Nanobody design against an Actinoplanes DUF695 domain-containing protein

Target, the DUF695 domain-containing protein from Actinoplanes: MTEQAVQIGLDLDGEGLPTSEQVAAVRRLERSIEAAIAADDTGELDGDEFGGGQVTLYLYGPDADRLLASVEQLVKDFPAADRWAELRYGDLDDPSALERRIQL

Starting nanobody (VHH), numbered sequentially along the chain: QVQLVESGGGLVQAGDSLRLSCAASGRKLILRSMGWFRQALGKEREFVAVIRSRRGRTYYTDSVKGRFTISRDNAKNTVYLQMNSLKPEDTAVYYCARITSIIMSGDGVHLKVSYWGQGTQVTVSS

Computed backbone of the complex, before any changes:
């Protein structure tokens, strides 16, 4: 079965290095995301990357649309300057995989 | 339980190359965002290289830039560290690690590790 991906982007309206409070808030969101994807059995949260005033959350599952749907409201409710999702409908090495960007 | 298993270490001379490999012992862990760390005798474990799963973005500590290359083979679910132009200062136990968080901080990289490998010894004689 082909693994798909969802990358959640959050603009933290920072000037580079995240504050301890911003990191803690993102980690709380990640715990809620893990609970939601476990409840709906839609995938896995792999990790995060902070940089340039933004954070990216890396999610994987068999169906990117279902995966996004299971976490979408949690992301919309998170206080951030901007929020988006990037979906990939194929394996990381599949050059033909479709990609989509959605504003949240 | 899942373990990360390193291989490819050994005793070599300065100027030689080695390639380290890292695989999961079970088949349940997909190796995506991974790093290599090293610990020399009497020193703290230090970051060497990290690869982010999407698009293969890589980061290196300054002392290895241009000499070491981290890479992935997704089909084999394996991560590699190619170490060229080895120096005695590279002597250490090398650890593979699963990375759950990367924080880019000015010129620095801060990593959070969820799984460590057992380590493989690399010894570079002069």
């Amino acid at each position: 079965m082909t693994e798909q991906a969802v990358q959640i982007g959050l603009d933290l309206d920072g000037e580079g290095l995240p504050t301890s409070e911003q990191v803690a808030a993102v980690r709380r969101l990640e715990r809620s995301i893990e609970a939601a994807i476990a409840a709906d059995d839609t995938g896995e949260l792999d990790g995060d990357e902070f940089g340039g005033g933004q954070v990216t959350l890396y999610l994987y599952g068999p169906d990117a649309d279902r995966l996004l749907a299971s976490v979408e409201q949690l992301v919309k409710d998170f206080p951030a300057a901007d929020r988006w999702a990037e979906l990939r409908y194929g394996d990381l090495d599949d050059p033909s995989a479709l990609e989509r960007r959605i504003q949240l | 339980q899942v373990q990360l298993v390193e291989s490819g270490g050994g005793l070599v001379q300065a100027g030689d190359s080695l390639r380290l490999s890292c695989a999961a012992s079970g088949r349940k862990l997909i190796l995506r965002s991974m790093g290599w760390f090293r610990q020399a005798l009497g020193k703290e474990r230090e970051f060497v290289a990290v690869i982010r799963s999407r698009r293969g973005r890589t980061y290196y500590t300054d002392s290895v830039k241009g000499r070491f290359t981290i890479s992935r083979d997704n089909a084999k679910n394996t991560v590699y560290l190619q170490m060229n132009s080895l120096k005695p200062e590279d002597t250490a136990v090398y650890y593979c690690a699963r990375i759950t968080s990367i924080i880019m901080s000015g010129d620095g990289v801060h990593l959070k590790v969820s799984y460590w490998g057992q380590g493989t010894q690399v010894t570079v004689s002069s």

All structures and binding effects described here were computed, not measured.

1. H110L ranked about the same as the starting design. Neither histidine nor leucine at this CDR3 position made steady contact with the target, so the added hydrophobic surface apparently had nothing to rest against. The starting sequence remained the working design.

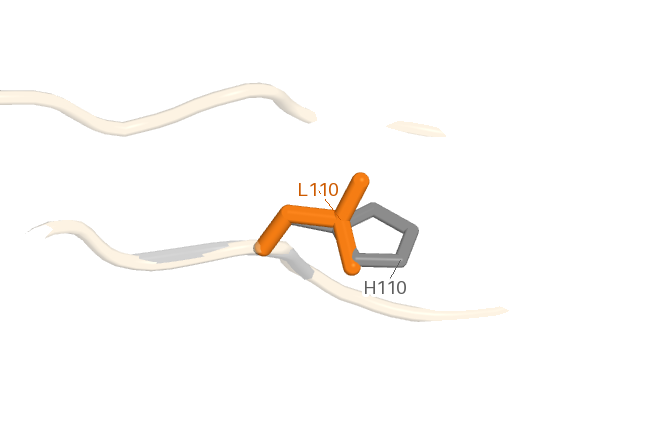
H110L, with no target residue near enough to draw; close-ups show the old side chain in gray, the new one in orange and target residues in blue. Each close-up shows one of several predicted models, with close polar atoms joined by dashes; the text goes by what most predictions agree on, which may be fewer bonds.

2. R32I ranked far worse. Arg32, in CDR1, had formed salt bridges with the target's Glu3, Glu44 and Asp46 while lying against Asp46 and Tyr60. Isoleucine kept only the packing on Asp46, although the binder's Leu31 now reached Tyr60. A short, neutral side chain probably left the cluster of acids without a compensating charge.

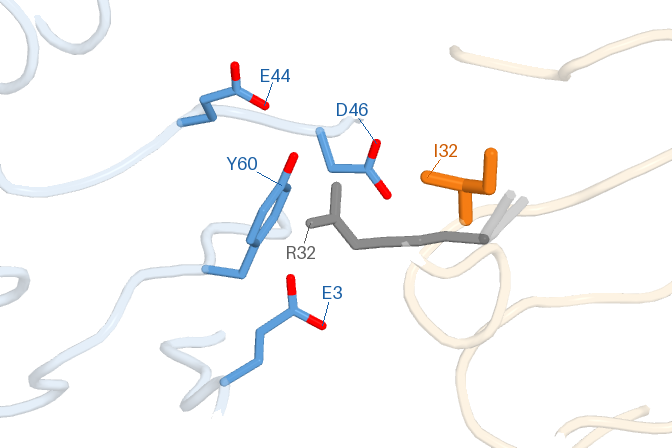
R32I beside target Glu3, Glu44, Asp46 and Tyr60.

3. S33Y was predicted to impair binding severely. Ser33, also in CDR1, had only grazed the target's Asp46. Tyrosine gained a hydrogen bond to target Tyr58, but the binder's Arg32 lost its salt bridge to Glu44, and its Arg52 lost contact with Tyr58 and the Asp48 backbone. The large ring seems to have crowded its neighbors.

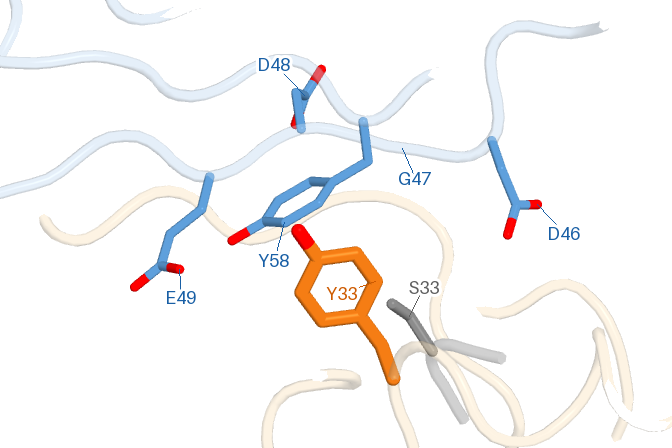
S33Y with target Asp46 to Glu49 and Tyr58.

4. R32N+Y59S+R98Y+S101F ranked far worse, and the complex could not be modelled reliably. Besides Arg32, the changes removed three polar partners of one acidic target strand: Tyr59 (CDR2) had bonded to Glu49, Arg98 (CDR3) to Asp46, and Ser101 (CDR3) to Asp48 as well as to Arg27 on a target helix. The loss could not be assigned to any one change.

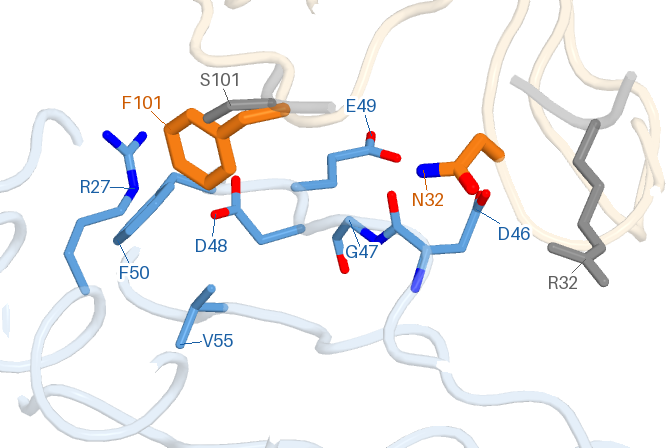
S101F and R32N laid onto the earlier design's pose, with target Arg27, Asp46 to Phe50 and Val55.

5. With R32E, the design ranked far worse. Glutamate gave up all three salt bridges and instead lay against target Tyr58 and Tyr60, hydrogen-bonding to the latter. A few packing contacts appeared elsewhere, but the binder's Ser53, Arg57 and Arg98 each lost a polar contact. A negative charge was presumably a poor match for the acids that arginine had engaged.

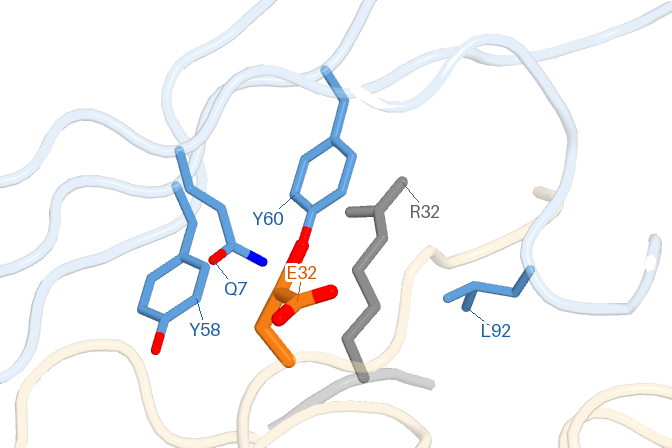
R32E with target Gln7, Tyr58, Tyr60 and Leu92, the old binder laid onto the new pose.

6. I99P+S101I+I102T+S105L, all in CDR3, ranked far worse and gave no dependable model of the complex. In the working design this loop paired with the target like an extra β-strand, with backbone hydrogen bonds from Thr100, Ile102 and Met104 to target Asp48 and Phe50. Proline may have distorted that stretch, and isoleucine could not make the side-chain hydrogen bonds of Ser101, but neither effect was isolated.

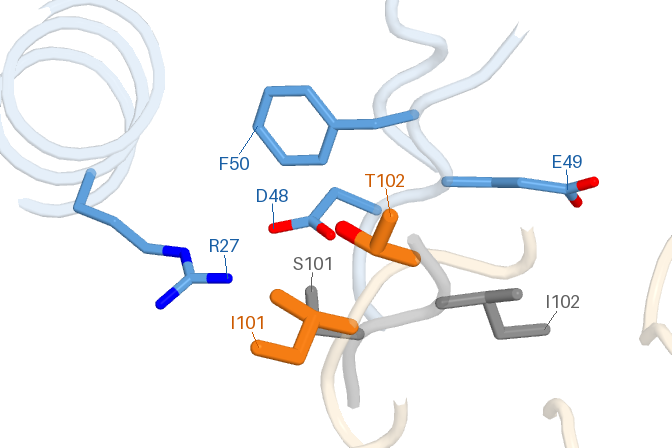
I102T and S101I laid onto the earlier design's pose, with target Arg27, Asp48, Glu49 and Phe50.

7. S33L+R98K+T100G+S101N was predicted to impair binding greatly. Lys98 kept the salt bridge to target Asp46 but not the bond to its backbone, and Gly100 still paired with the Asp48 backbone. Asn101 only brushed target Arg27 and Asp48, and Leu33 found no steady partner. The binder shifted, and its Arg52 and Ser53 lost contacts, so several modest losses may have added up.

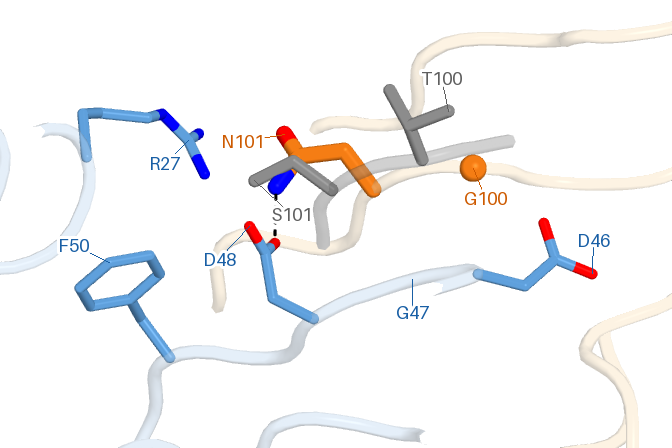
S101N and T100G near target Arg27, Asp46 to Asp48 and Phe50.

8. S105D left the ranking essentially unchanged. Aspartate rested against Leu17, in a target loop, just as serine had. This CDR3 position evidently had room for a small charged group but offered it no partner, and the change was not kept.

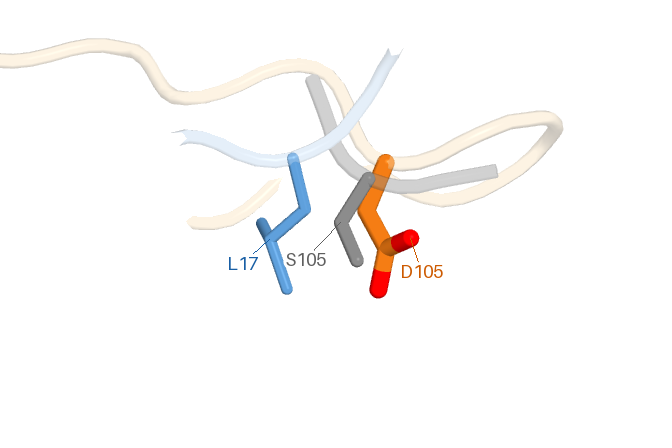
S105D next to target Leu17.

9. R32F ranked far worse. Phenylalanine packed on target Asp46 but could form no salt bridges. The binder moved, letting its own Arg27 pair with target Glu3 and Glu44, while its Arg52 and Ser53 lost contacts with Asp48, Tyr58 and Tyr60. Neither ring bulk nor another arginine nearby appeared to make up for Arg32.

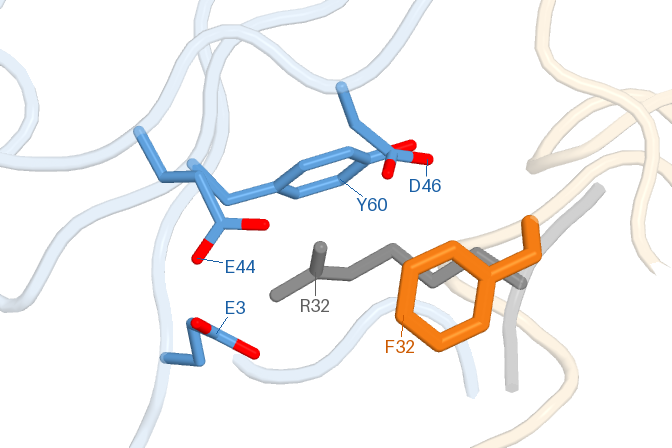
R32F among target Glu3, Glu44, Asp46 and Tyr60.

10. R55Y had no clear effect on predicted binding and was not kept. In CDR2, a salt bridge to target Glu99 became a hydrogen bond, and the tyrosine ring packed on target Arg88. The salt bridge to target Asp46 also passed from the binder's Arg32 to its Arg52. These exchanges seem to have roughly balanced.

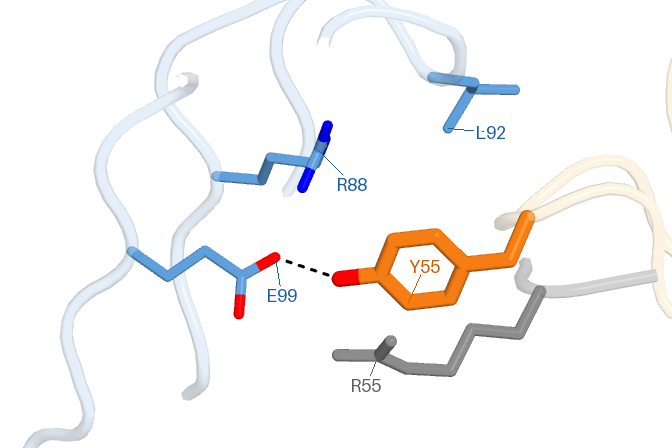
R55Y with target Arg88, Leu92 and Glu99.

11. S105A ranked level with the working design, which stayed as it was. Alanine kept the packing on target Leu17, suggesting that the serine hydroxyl contributed little.

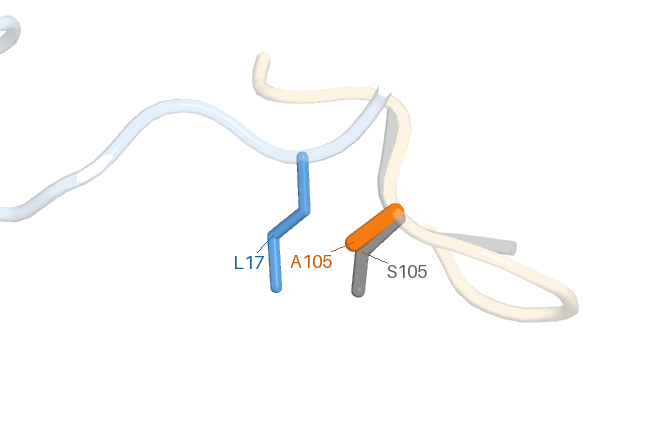
S105A next to target Leu17.

12. S33N+R54K+S101G+S105V ranked far worse. Lys54, in CDR2, lay on target Tyr58, whereas arginine had touched Gln7 and paired with Glu99. Gly101 lacked the hydrogen bonds to target Arg27 and Asp48, and the binder's Arg98 let go of the Asp46 backbone. Asn33 and Val105 made much the same contacts as the serines they replaced. Losing the Ser101 hydroxyl was one plausible cause, though it was not tested alone.

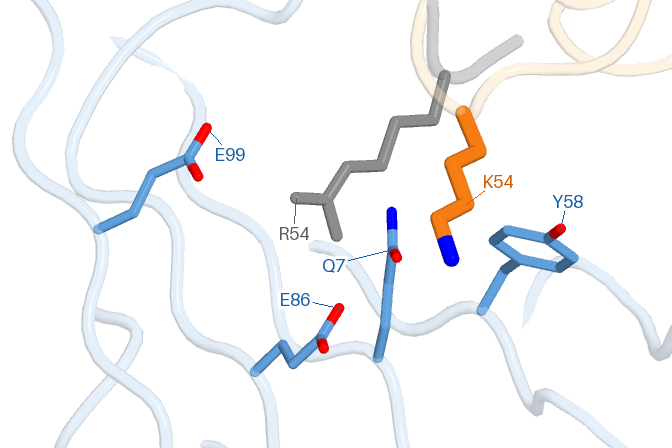
R54K with target Gln7, Tyr58, Glu86 and Glu99.

13. R52S+S53P+R54S+M104S ranked better and became the working design. The binder settled into a shifted pose, with Ser52 hydrogen-bonded to target Glu49, Pro53 packed on Tyr58 and Ser54 hydrogen-bonded to that tyrosine. In CDR3, Ser104 kept the backbone pairing with target Phe50 and added a side-chain bond to the same backbone.

The gain came despite the loss of two CDR2 salt bridges, the Ser53 bond to target Tyr60 and the Arg98 bond to the Asp46 backbone. Compact residues may have fitted the target's sheet better than long, flexible arginines, but no single change could be credited.

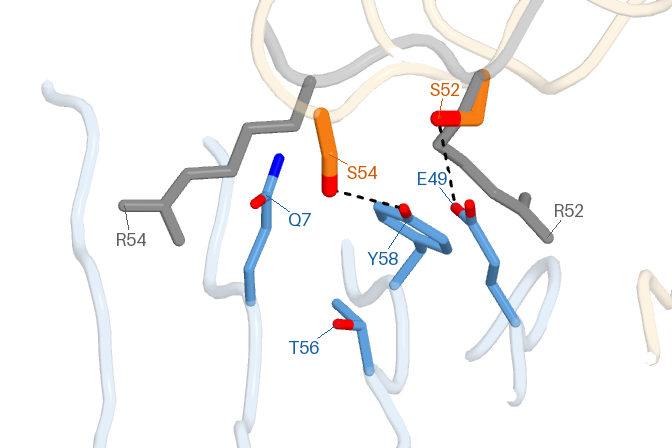
R54S and R52S with target Gln7, Glu49, Thr56 and Tyr58, the old binder laid onto the new pose.

14. G108I was predicted to improve binding further. Gly108, in CDR3, had made no steady contact, whereas isoleucine packed against the target's Leu17. Covering this hydrophobic side chain with another was the likely source of the gain. The change joined the previous four in the working design.

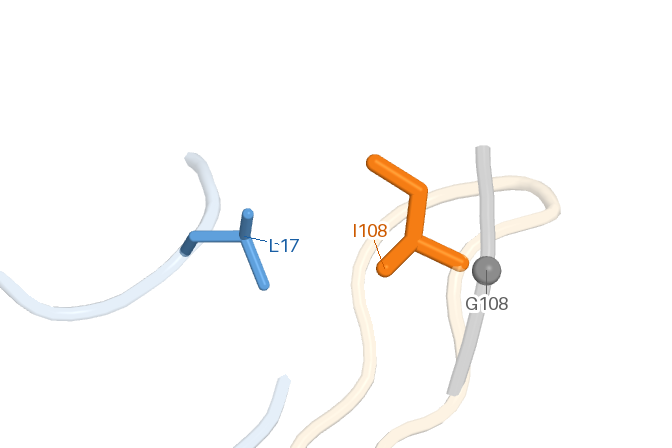
G108I next to target Leu17.

15. R27K+R32L+Y59S+S104A ranked worse. In the working design the binder's Arg27, in CDR1, paired with target Glu44, but lysine made no steady contact. Leu32 kept only the packing on Asp46, Ser59 did not reach Glu49, and Ala104 retained the backbone pairing with Phe50 without the extra hydrogen bond. The binder's Arg55 also parted from Glu99. The result agreed with the earlier replacements of Arg32, although all four changes cost contacts.

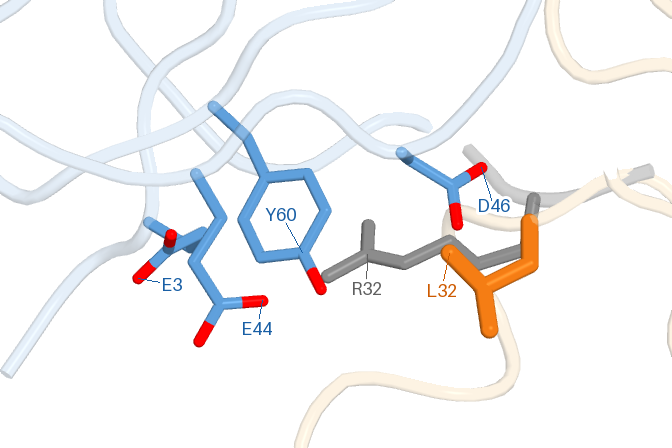
R32L beside target Glu3, Glu44, Asp46 and Tyr60.

16. S105A, now made on the updated working design, again ranked about the same and was not kept. Alanine lay against target Gly16 and Leu17 as serine had. The salt bridge between binder Arg55 and target Glu99 disappeared without an evident penalty, suggesting that it mattered little.

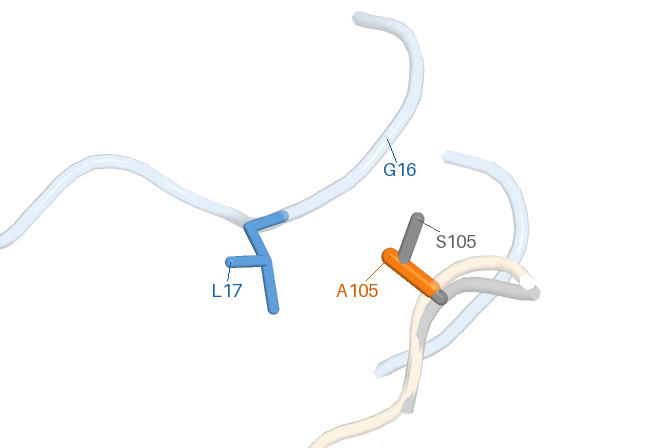
S105A next to target Gly16 and Leu17.

17. L31I+S52H+S101R+H110N was predicted to impair binding. Some changes added contacts: Arg101 formed salt bridges with target Glu30 and Asp48 and packed on Phe50, and His52 reached Tyr58 as well as Glu49. Asn110 stayed clear of the target. However, the binder shifted and CDR1 lost part of its hold. Ile31 lacked the leucine's contacts with target Tyr60 and Leu92, and the binder's Arg27 and Lys28 separated from Glu44 and Asp91. The bulkier residues at 52 and 101 may have displaced the binder, though the branched Ile31 could also have contributed.

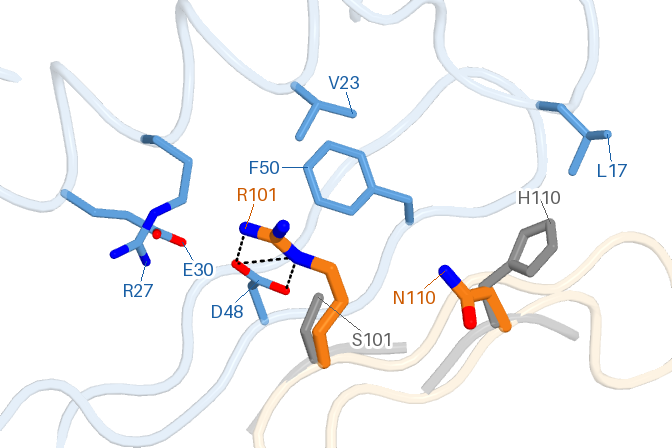
S101R and H110N with target Leu17, Val23, Arg27, Glu30, Asp48 and Phe50.

The best design overall was variant 14, which carried R52S+S53P+R54S+M104S+G108I. It ranked better than the start, and its interface was predicted with confidence.

Final sequence: QVQLVESGGGLVQAGDSLRLSCAASGRKLILRSMGWFRQALGKEREFVAVISPSRGRTYYTDSVKGRFTISRDNAKNTVYLQMNSLKPEDTAVYYCARITSIISSGDIVHLKVSYWGQGTQVTVSS

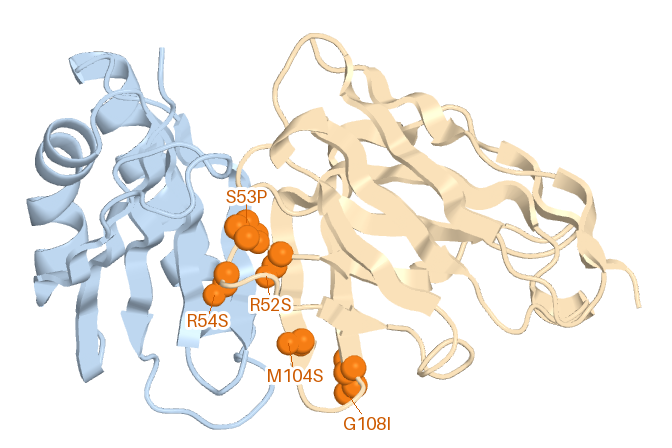
The final complex, with the target in pale blue, the binder in pale orange and side chains that differ from the start as orange spheres.

For this target, the predictions favored above all an arginine at binder position 32, facing the acidic cluster of Glu3, Glu44 and Asp46. Aliphatic, aromatic and acidic replacements each ranked far worse on their own. In the final model, binder Arg27, Lys28 and Arg98 supplied further positive charge toward target Glu44, Asp91 and Asp46, and binder Leu31 lay on Leu92. Position 33 appeared best left small, since tyrosine there disturbed neighboring contacts.

The predictions also favored a CDR3 that paired with the target's Asp48 to Phe50 strand through the backbone of positions 100, 102 and 104, with binder Ile103 resting on Pro18 and Phe50. Serine suited position 101, where it bridged target Arg27 and Asp48. Every variant that replaced it ranked worse, although always alongside other changes. A hydrophobic side chain at 108, against target Leu17, gave the only gain traced to a single change.

In CDR2, the favored set was small residues at 52 to 54 near target Glu49 and Tyr58, introduced together with Ser104, while binder Arg57 and Tyr59 stayed on Glu49. Positions 55, 105 and 110 tolerated the single changes tried without benefit. Positive charge was therefore not needed everywhere on this acidic surface. The predictions argued mainly against removing Arg32, adding bulk beside it, and making several changes at once where CDR3 meets the target strand.